Q: The target is a DUF1653 domain-containing protein from Robinsoniella: MRGLLSREIEQYGFICHCTEKDEMYYLTTGKTTTLYIIGSAEPHDEYEDEEEFYYTFFKEKRWQENAEIETYADHLDLLQMAERVHKYMANRARYVTTLKNMELRKQQKERMRYDK

The starting antibody Fv, with heavy (HC) and light (LC) chains each numbered sequentially, is: VH: DVQLQESGPSLVKPSQTLSLTCSVTGDSSTYSYRSWIRKFPGNRLEYMGYVLNKENTYYNPSLKSRISITRDTSKNQYYLDLNSVTTEDTATYYCANRDLEYWGQGTLVTVSA VL: DIVLTQSPATLSVTPGNSVSLSCRASQSVRPFFHWYQQKSHESPRLLIKYIMVLESGIPSRFRGRGRGTRFRLSINSVETEDFGMYFCQQSEKLPFTFGGGTKLEIK

Predicted complex (target, then binder):
Amino acid sequence: MRGLLSREIEQYGFICHCTEKDEMYYLTTGKTTTLYIIGSAEPHDEYEDEEEFYYTFFKEKRWQENAEIETYADHLDLLQMAERVHKYMANRARYVTTLKNMELRKQQKERMRYDK
Amino acid sequence: DVQLQESGPSLVKPSQTLSLTCSVTGDSSTYSYRSWIRKFPGNRLEYMGYVLNKENTYYNPSLKSRISITRDTSKNQYYLDLNSVTTEDTATYYCANRDLEYWGQGTLVTVSA
Amino acid sequence: DIVLTQSPATLSVTPGNSVSLSCRASQSVRPFFHWYQQKSHESPRLLIKYIMVLESGIPSRFRGRGRGTRFRLSINSVETEDFGMYFCQQSEKLPFTFGGGTKLEIK
């Protein structure tokens, strides 16, 4: 089933696991990296009998059974999320080598989410 | 596939140290975090802490300075020591990976006089 | 510590019917929110990570969703193997914390 965001991002190869009220998109960009977009239909803040989808965009990168999560955007509506994904995909090729090196350093420290 | 197995005594007297071992098979990585979790009677789960190495450990403040989590890289084993136990420490103890994605079978430890 | 409050404590259901379990967090944990199943005499089993991402091998009748600090686990057409305990868990901050659990039992 296609979701509301599908039309904007399907060109990039995202797979949709979507229902009327819940949308999950993922794209495997390598053996160890998965991009996720998750969203749910939620009552509109101003019009409670109406629903609007809000999305979170993040990456899971695995190295030696460890997962490192990088959140790119949270609580964006449909249009905002489409723009954010387009921006990410436009810059993706420049990041491939750098992200691998940065991810290895983050995993070795194991501190990115839990350090203060 | 990674397999986790908890072992140790099933009965510990109050004021003693509870000592458990997590044995890992199917994983040769030295960069693997291991977590300990316990489940009390009544289904309450408590995260106890993790270890990567002696410079990279975490202990739940609720256990104060009673807890120590260590590893032996040559044996691929991880250890939990909980000092000065009381009957309130009776629980099933589990080891798991850092992100709690896979767990051992658990071992019930009863603290009783 | 981040407190997770699950409700109801017990759900009785006839197989074939659908249920929804609730978990509320004391602060934002998005997307670091997960669901576990624990059957009698078994270890906890990760069902859903990051609010709605099903683990490999988990049937599609399980579904997660969440907004703000409110999260739900739905099971469409409950099967007999689904009875047991369900726990929510957050990994935004250490210590990781769990909800008090919901027991799903046969009606």

A: Every structure and binding outcome here comes from computation, not measurement.

Q: How does HC Ser29→Phe/Ser32→Ala compare with the starting design in affinity?

A: It is predicted to outperform it and becomes the running best. In the first HC loop, Ser29 only grazes target Gln64, whereas the phenylalanine ring rests against Gln64 and Glu65. Ala32 gives up the serine's hydrogen bond to target Glu65. The added packing may outweigh that loss, but neither mutation can be credited alone.

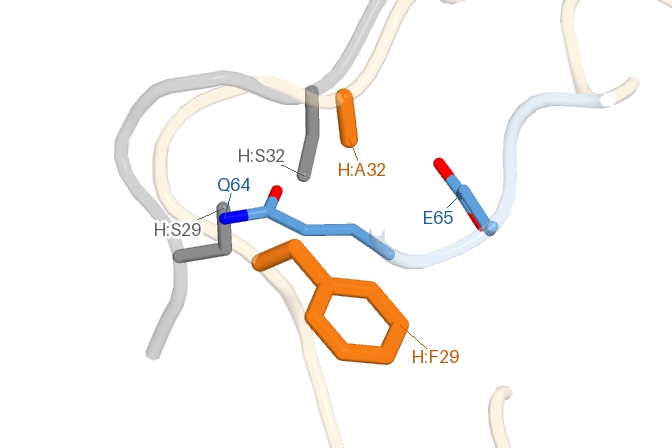
HC Ser29→Phe/Ser32→Ala beside target Gln64 and Glu65, with old side chains gray, new ones orange and target residues blue. Each close-up shows one of several predicted models, with close polar atoms joined by dashes; the text goes by what most predictions agree on, which may be fewer bonds.

Q: What happens to binding with HC Tyr31→Leu/Arg34→Lys/Arg98→Leu and LC Val53→Leu?

A: It likely drops steeply, and no reliable complex emerges. In the running best, HC Tyr31 makes backbone hydrogen bonds to target Gln64 and Asn66, HC Arg34 pairs with Glu65, and LC Val53 sits against Met24 and Tyr36. HC Arg98, in the third loop, bonds to the target's Ala67 backbone and forms a salt bridge with Glu68. A leucine side chain can do neither, which makes it one plausible culprit.

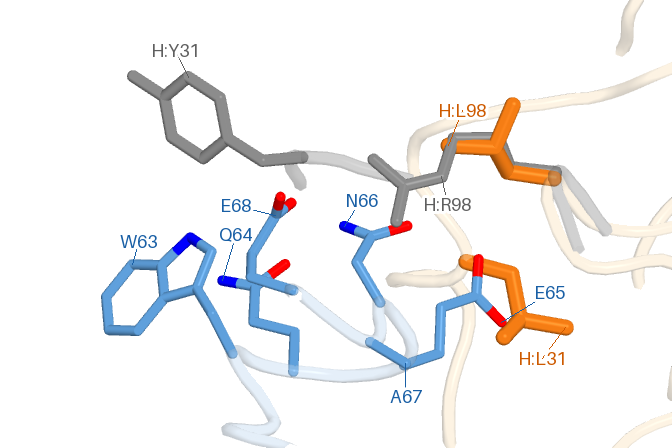
HC Tyr31→Leu/Arg98→Leu, laid onto the earlier design's pose, near target Trp63 through Glu68.

Q: Is HC Phe29→Asn/Asp99→Ala going to bind worse?

A: Yes, far worse by prediction. Asn29 still meets target Gln64 but no longer Glu65. Ala99 loses the aspartate's hydrogen bond to the target's Ala67 backbone, and neighbouring HC Arg98 lets go of that backbone too. New contacts elsewhere, including a salt bridge from LC Arg30 to target Glu42, apparently cannot compensate.

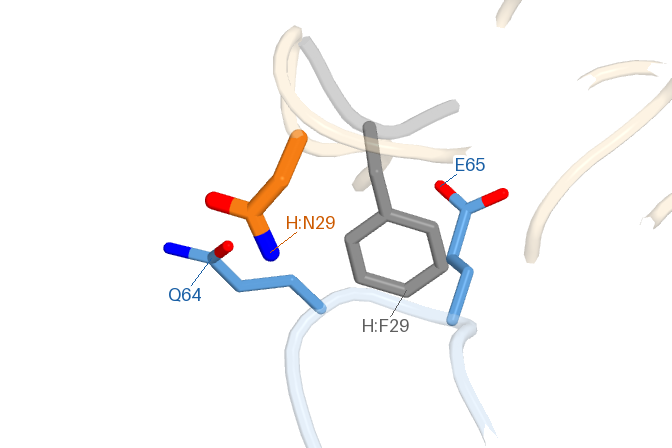
HC Phe29→Asn beside target Gln64 and Glu65.

Q: Sort HC Phe29→Ser/Asp99→Glu: stronger binder, weaker binder or no change?

A: No real change is predicted, so the running best stays. The restored Ser29 now hydrogen-bonds to target Gln64 and makes a backbone bond with Glu65. The longer Glu99 keeps the bond to target Ala67 and also lies against Asn66 and Ala67. A ring at HC position 29 therefore seems dispensable, at least in this combination.

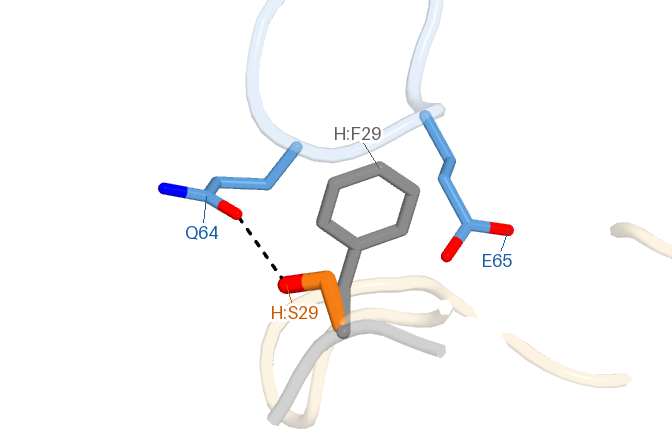
HC Phe29→Ser beside target Gln64 and Glu65.

Q: Categorise HC Tyr33→Gln with LC Arg30→Phe: affinity-enhancing, affinity-reducing or affinity-neutral?

A: Strongly affinity-reducing in the model. Arg30, in the first LC loop, lies against target Ile38 and Tyr54, hydrogen-bonds to Thr56 and pairs with Asp74. Phenylalanine has no charge or hydrogen-bond donor in its side chain and only leans on Thr56. HC Gln33 also loses most of the tyrosine's contact with target Asn66, so either mutation could be responsible.

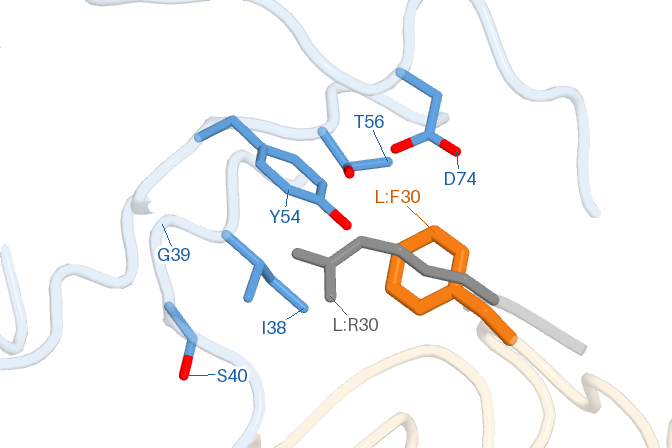
LC Arg30→Phe among target Ile38, Tyr54, Thr56 and Asp74.

Q: What does HC Tyr31→Leu/Tyr102→Val do to affinity?

A: It is expected to lower it sharply. Leu31 only brushes target Trp63 and Gln64, without the earlier backbone bonds to Gln64 and Asn66. Val102, lacking tyrosine's reach and hydroxyl, loses the hydrogen bond to target Glu65. Together they seem to loosen the hold on this target loop from both the first and third HC loops.

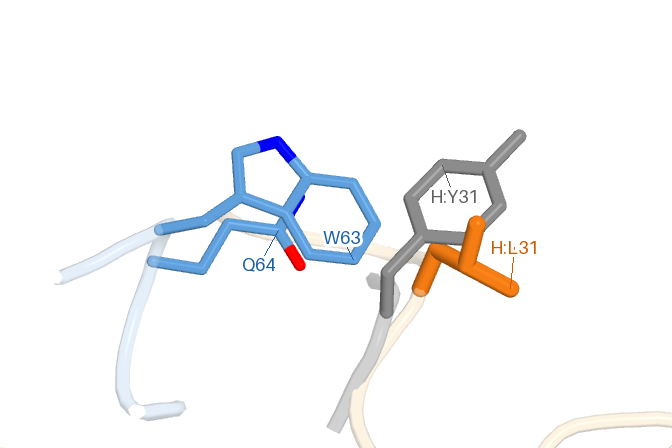
HC Tyr31→Leu beside target Trp63 and Gln64.

Q: How does HC Phe29→Ile with LC Arg30→Tyr/Pro31→Lys/Tyr50→His compare with the running best?

A: It is predicted to fall far short, with no trustworthy placement on the target. Tyr50, in the second LC loop, normally nestles among target Tyr36, Phe58, Glu60 and Ile69 and hydrogen-bonds to Glu60. The smaller, more polar histidine may fill that site poorly. The design also replaces LC Pro31, which touches target Phe58, the charged LC Arg30, and HC Phe29 beside target Gln64, so the cause is unresolved.

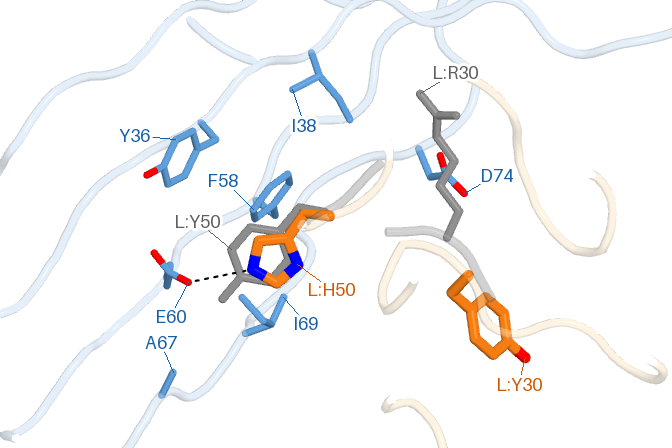
LC Tyr50→His/Arg30→Tyr near target Tyr36, Phe58, Glu60, Ile69 and Asp74.

Q: What happens to binding with HC Phe29→Leu and LC Arg30→Tyr?

A: It likely goes down a long way, and the modelled binding position is too uncertain to give contacts. Leucine replaces the ring beside target Gln64 and Glu65, and tyrosine cannot form arginine's salt bridge with Asp74. Every design so far with an aromatic at LC position 30 fares badly, which suggests a poor fit, although each carries other mutations.

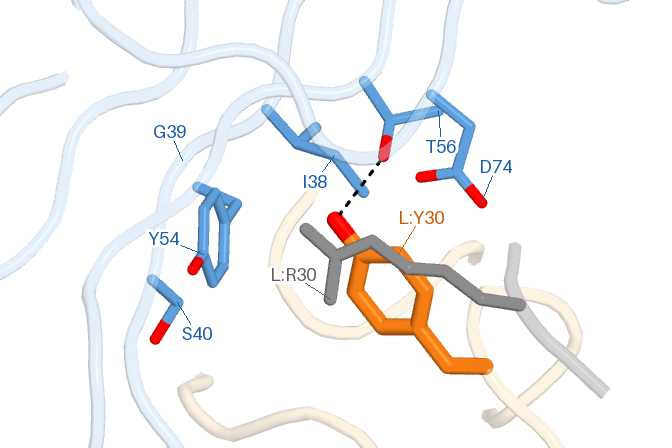
LC Arg30→Tyr among target Ile38, Tyr54, Thr56 and Asp74.

Q: Is HC Phe29→Ser/Asp99→Glu with LC Arg30→Lys/Phe33→Leu going to bind worse?

A: No, it is predicted to bind better, and all four mutations carry forward. HC Ser29 again bonds to target Gln64 and Glu65, and HC Glu99 to Ala67. That pair was neutral alone, so the LC pair appears to make the difference, though the contacts do not show how. LC position 33 has no stable target contact before or after. LC Lys30 stays positive but only skims target Asp74, while LC Pro31 gains contact with Thr56. Arginine's particular bonds are evidently not essential.

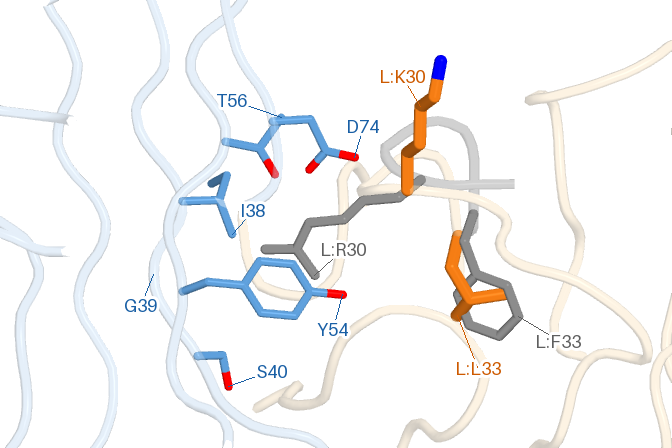
LC Arg30→Lys/Phe33→Leu, with target Ile38, Tyr54, Thr56 and Asp74.

Q: Sort HC Tyr31→Phe with LC Phe32→Tyr/Lys49→Trp/Tyr50→Phe: stronger, weaker or no change?

A: A much weaker binder by prediction, with no dependable complex. LC framework Lys49 forms a salt bridge with target Glu60, and LC Tyr50 hydrogen-bonds to the same acid. Tryptophan and phenylalanine remove the charge and the hydroxyl, a plausible reason for the drop. LC Tyr32 also adds a polar group by the nonpolar target Phe58 and Ile69, and HC Phe31 alters the ring next to Trp63, so blame may be shared.

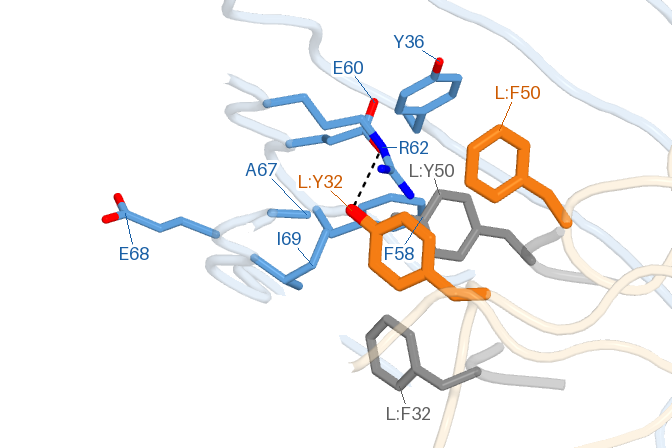
LC Tyr50→Phe/Phe32→Tyr near target Tyr36, Phe58, Glu60 and Ile69.

Q: Categorise HC Ser29→Lys/Glu99→Tyr: enhancing, reducing or neutral?

A: Affinity-neutral in the model, and not adopted. Lys29 loses the serine's contacts with target Gln64 and Glu65. Tyr99 trades the hydrogen bond to target Ala67 for packing against Ala67 and Ile69. That nonpolar contact may offset the losses, so HC position 99 need not be acidic.

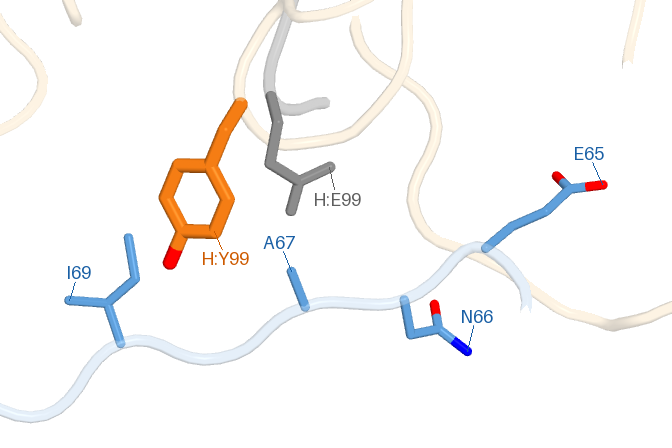
HC Glu99→Tyr beside target Glu65, Asn66, Ala67 and Ile69.

Q: What does HC Ser28→Gly/Ser29→Thr/Ala32→Gln/Tyr102→Leu do to affinity?

A: It is predicted to lower it. Gln32 adds hydrogen bonds to target Gln64 and Asn66, but Thr29 keeps only packing against Gln64, Gly28 loses a faint contact with Glu65, and Leu102 cannot bond to Glu65 as tyrosine does. Neighbouring HC Tyr31 also loses its hold on target Trp63, Gln64 and Asn66. The new bonds seem not to repay the disruption.

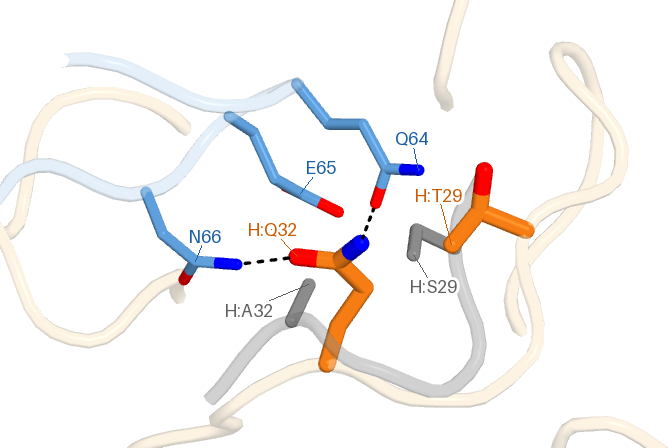
HC Ala32→Gln/Ser29→Thr beside target Gln64, Glu65 and Asn66.

Q: How does LC Ile51→Thr/Leu94→Glu compare with the running best?

A: It is expected to outperform it and takes its place. Ile51, in the second LC loop, only grazes target Ile38, and threonine makes no lasting contact. Position 94, in the third LC loop, has none either way. Elsewhere, HC Ser28 gains a hydrogen bond to target Glu65, HC Leu52 meets Trp63, and LC Arg24 replaces LC Arg72 in a salt bridge with Asp45. Any benefit seems indirect, since the mutated residues' own contacts do not explain it.

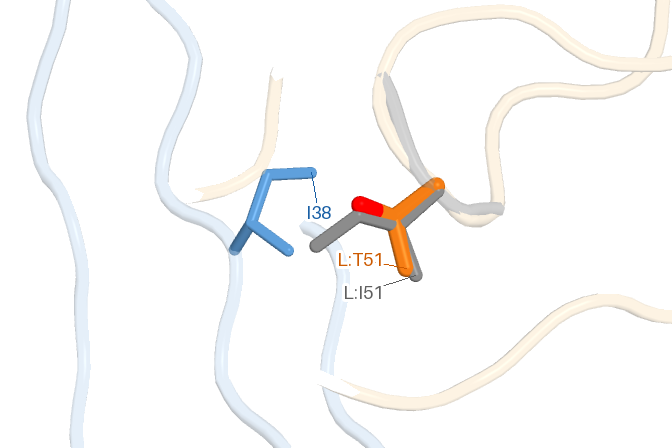
LC Ile51→Thr beside target Ile38.

Q: What happens to binding with HC Asp27→Asn/Tyr31→Val?

A: It likely stays put, and the running best is unchanged. Asn27, like the aspartate, just brushes target Glu65. Val31 retains the tyrosine's packing against target Trp63 and Gln64 and its backbone bond to Asn66, though the recent HC Ser28 and Leu52 contacts vanish. The ring seems unnecessary here, so the earlier Leu31 results may reflect leucine's shape or the accompanying mutations.

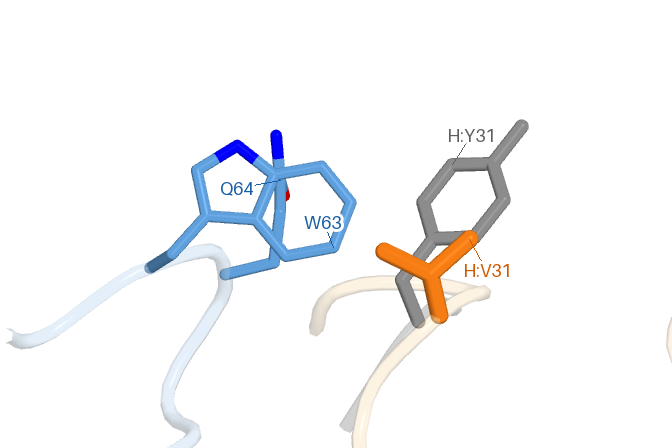
HC Tyr31→Val beside target Trp63 and Gln64.

Q: Is HC Thr57→Ile with LC Lys93→Gln going to bind worse?

A: No, about equally by prediction, and neither mutation is kept. These positions, in the second HC loop and third LC loop, make no sustained target contact before or after. LC Arg72 loses a hydrogen bond to the target's Asp45 backbone, at no apparent cost.

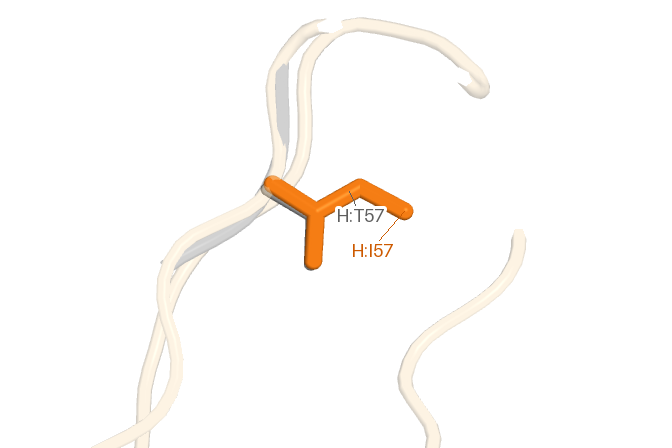
HC Thr57→Ile, with no target residue close enough to be drawn.

Q: Which design is best overall?

A: The one completed by LC Ile51→Thr/Leu94→Glu. It also carries HC Ser32→Ala/Asp99→Glu and LC Arg30→Lys/Phe33→Leu, with HC position 29 back to serine. It is predicted to bind far better than the start, with a confidently modelled interface.

Its sequence is: VH: DVQLQESGPSLVKPSQTLSLTCSVTGDSSTYAYRSWIRKFPGNRLEYMGYVLNKENTYYNPSLKSRISITRDTSKNQYYLDLNSVTTEDTATYYCANRELEYWGQGTLVTVSA VL: DIVLTQSPATLSVTPGNSVSLSCRASQSVKPFLHWYQQKSHESPRLLIKYTMVLESGIPSRFRGRGRGTRFRLSINSVETEDFGMYFCQQSEKEPFTFGGGTKLEIK

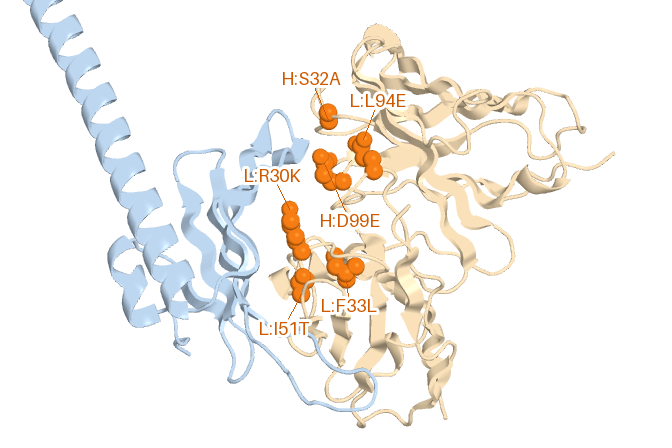
The whole final complex, with the target pale blue, the binder pale orange and side chains that differ from the start as orange spheres.

Q: What does this target want from a binder?

A: The predictions favor a polar grip on target Gln64 through Glu68. HC Ser28, Ser29 and Tyr102 supply hydrogen bonds, positions 31 and 33 add backbone bonds, and Ala32 fits snugly by Glu65. HC Arg98 bonds to target Ala67 and Glu68, while HC position 99 accepts aspartate, glutamate or tyrosine, all long or polar enough to reach Ala67.

They also favor nonpolar packing from LC Pro31, Phe32, Tyr50, Met52 and Val53 across target Met24, Tyr36, Ile38, Phe58 and Ile69. The surrounding acids suit positive partners: LC Lys49 beside Tyr50 at target Glu60, LC Lys30 and Arg67 near Asp74, and LC Arg24, Arg65 and Arg72 at Asp45, Asp22 and Glu48 respectively. HC Glu101 supplies the opposite charge to target Arg62.

The predictions disfavor aromatics at LC position 30, replacing LC Lys49 or Tyr50, leucine at HC positions 31 or 98, alanine at HC position 99, and aliphatic substitutes for HC Tyr102. Each was tried only alongside other mutations, so these cautions remain inferences.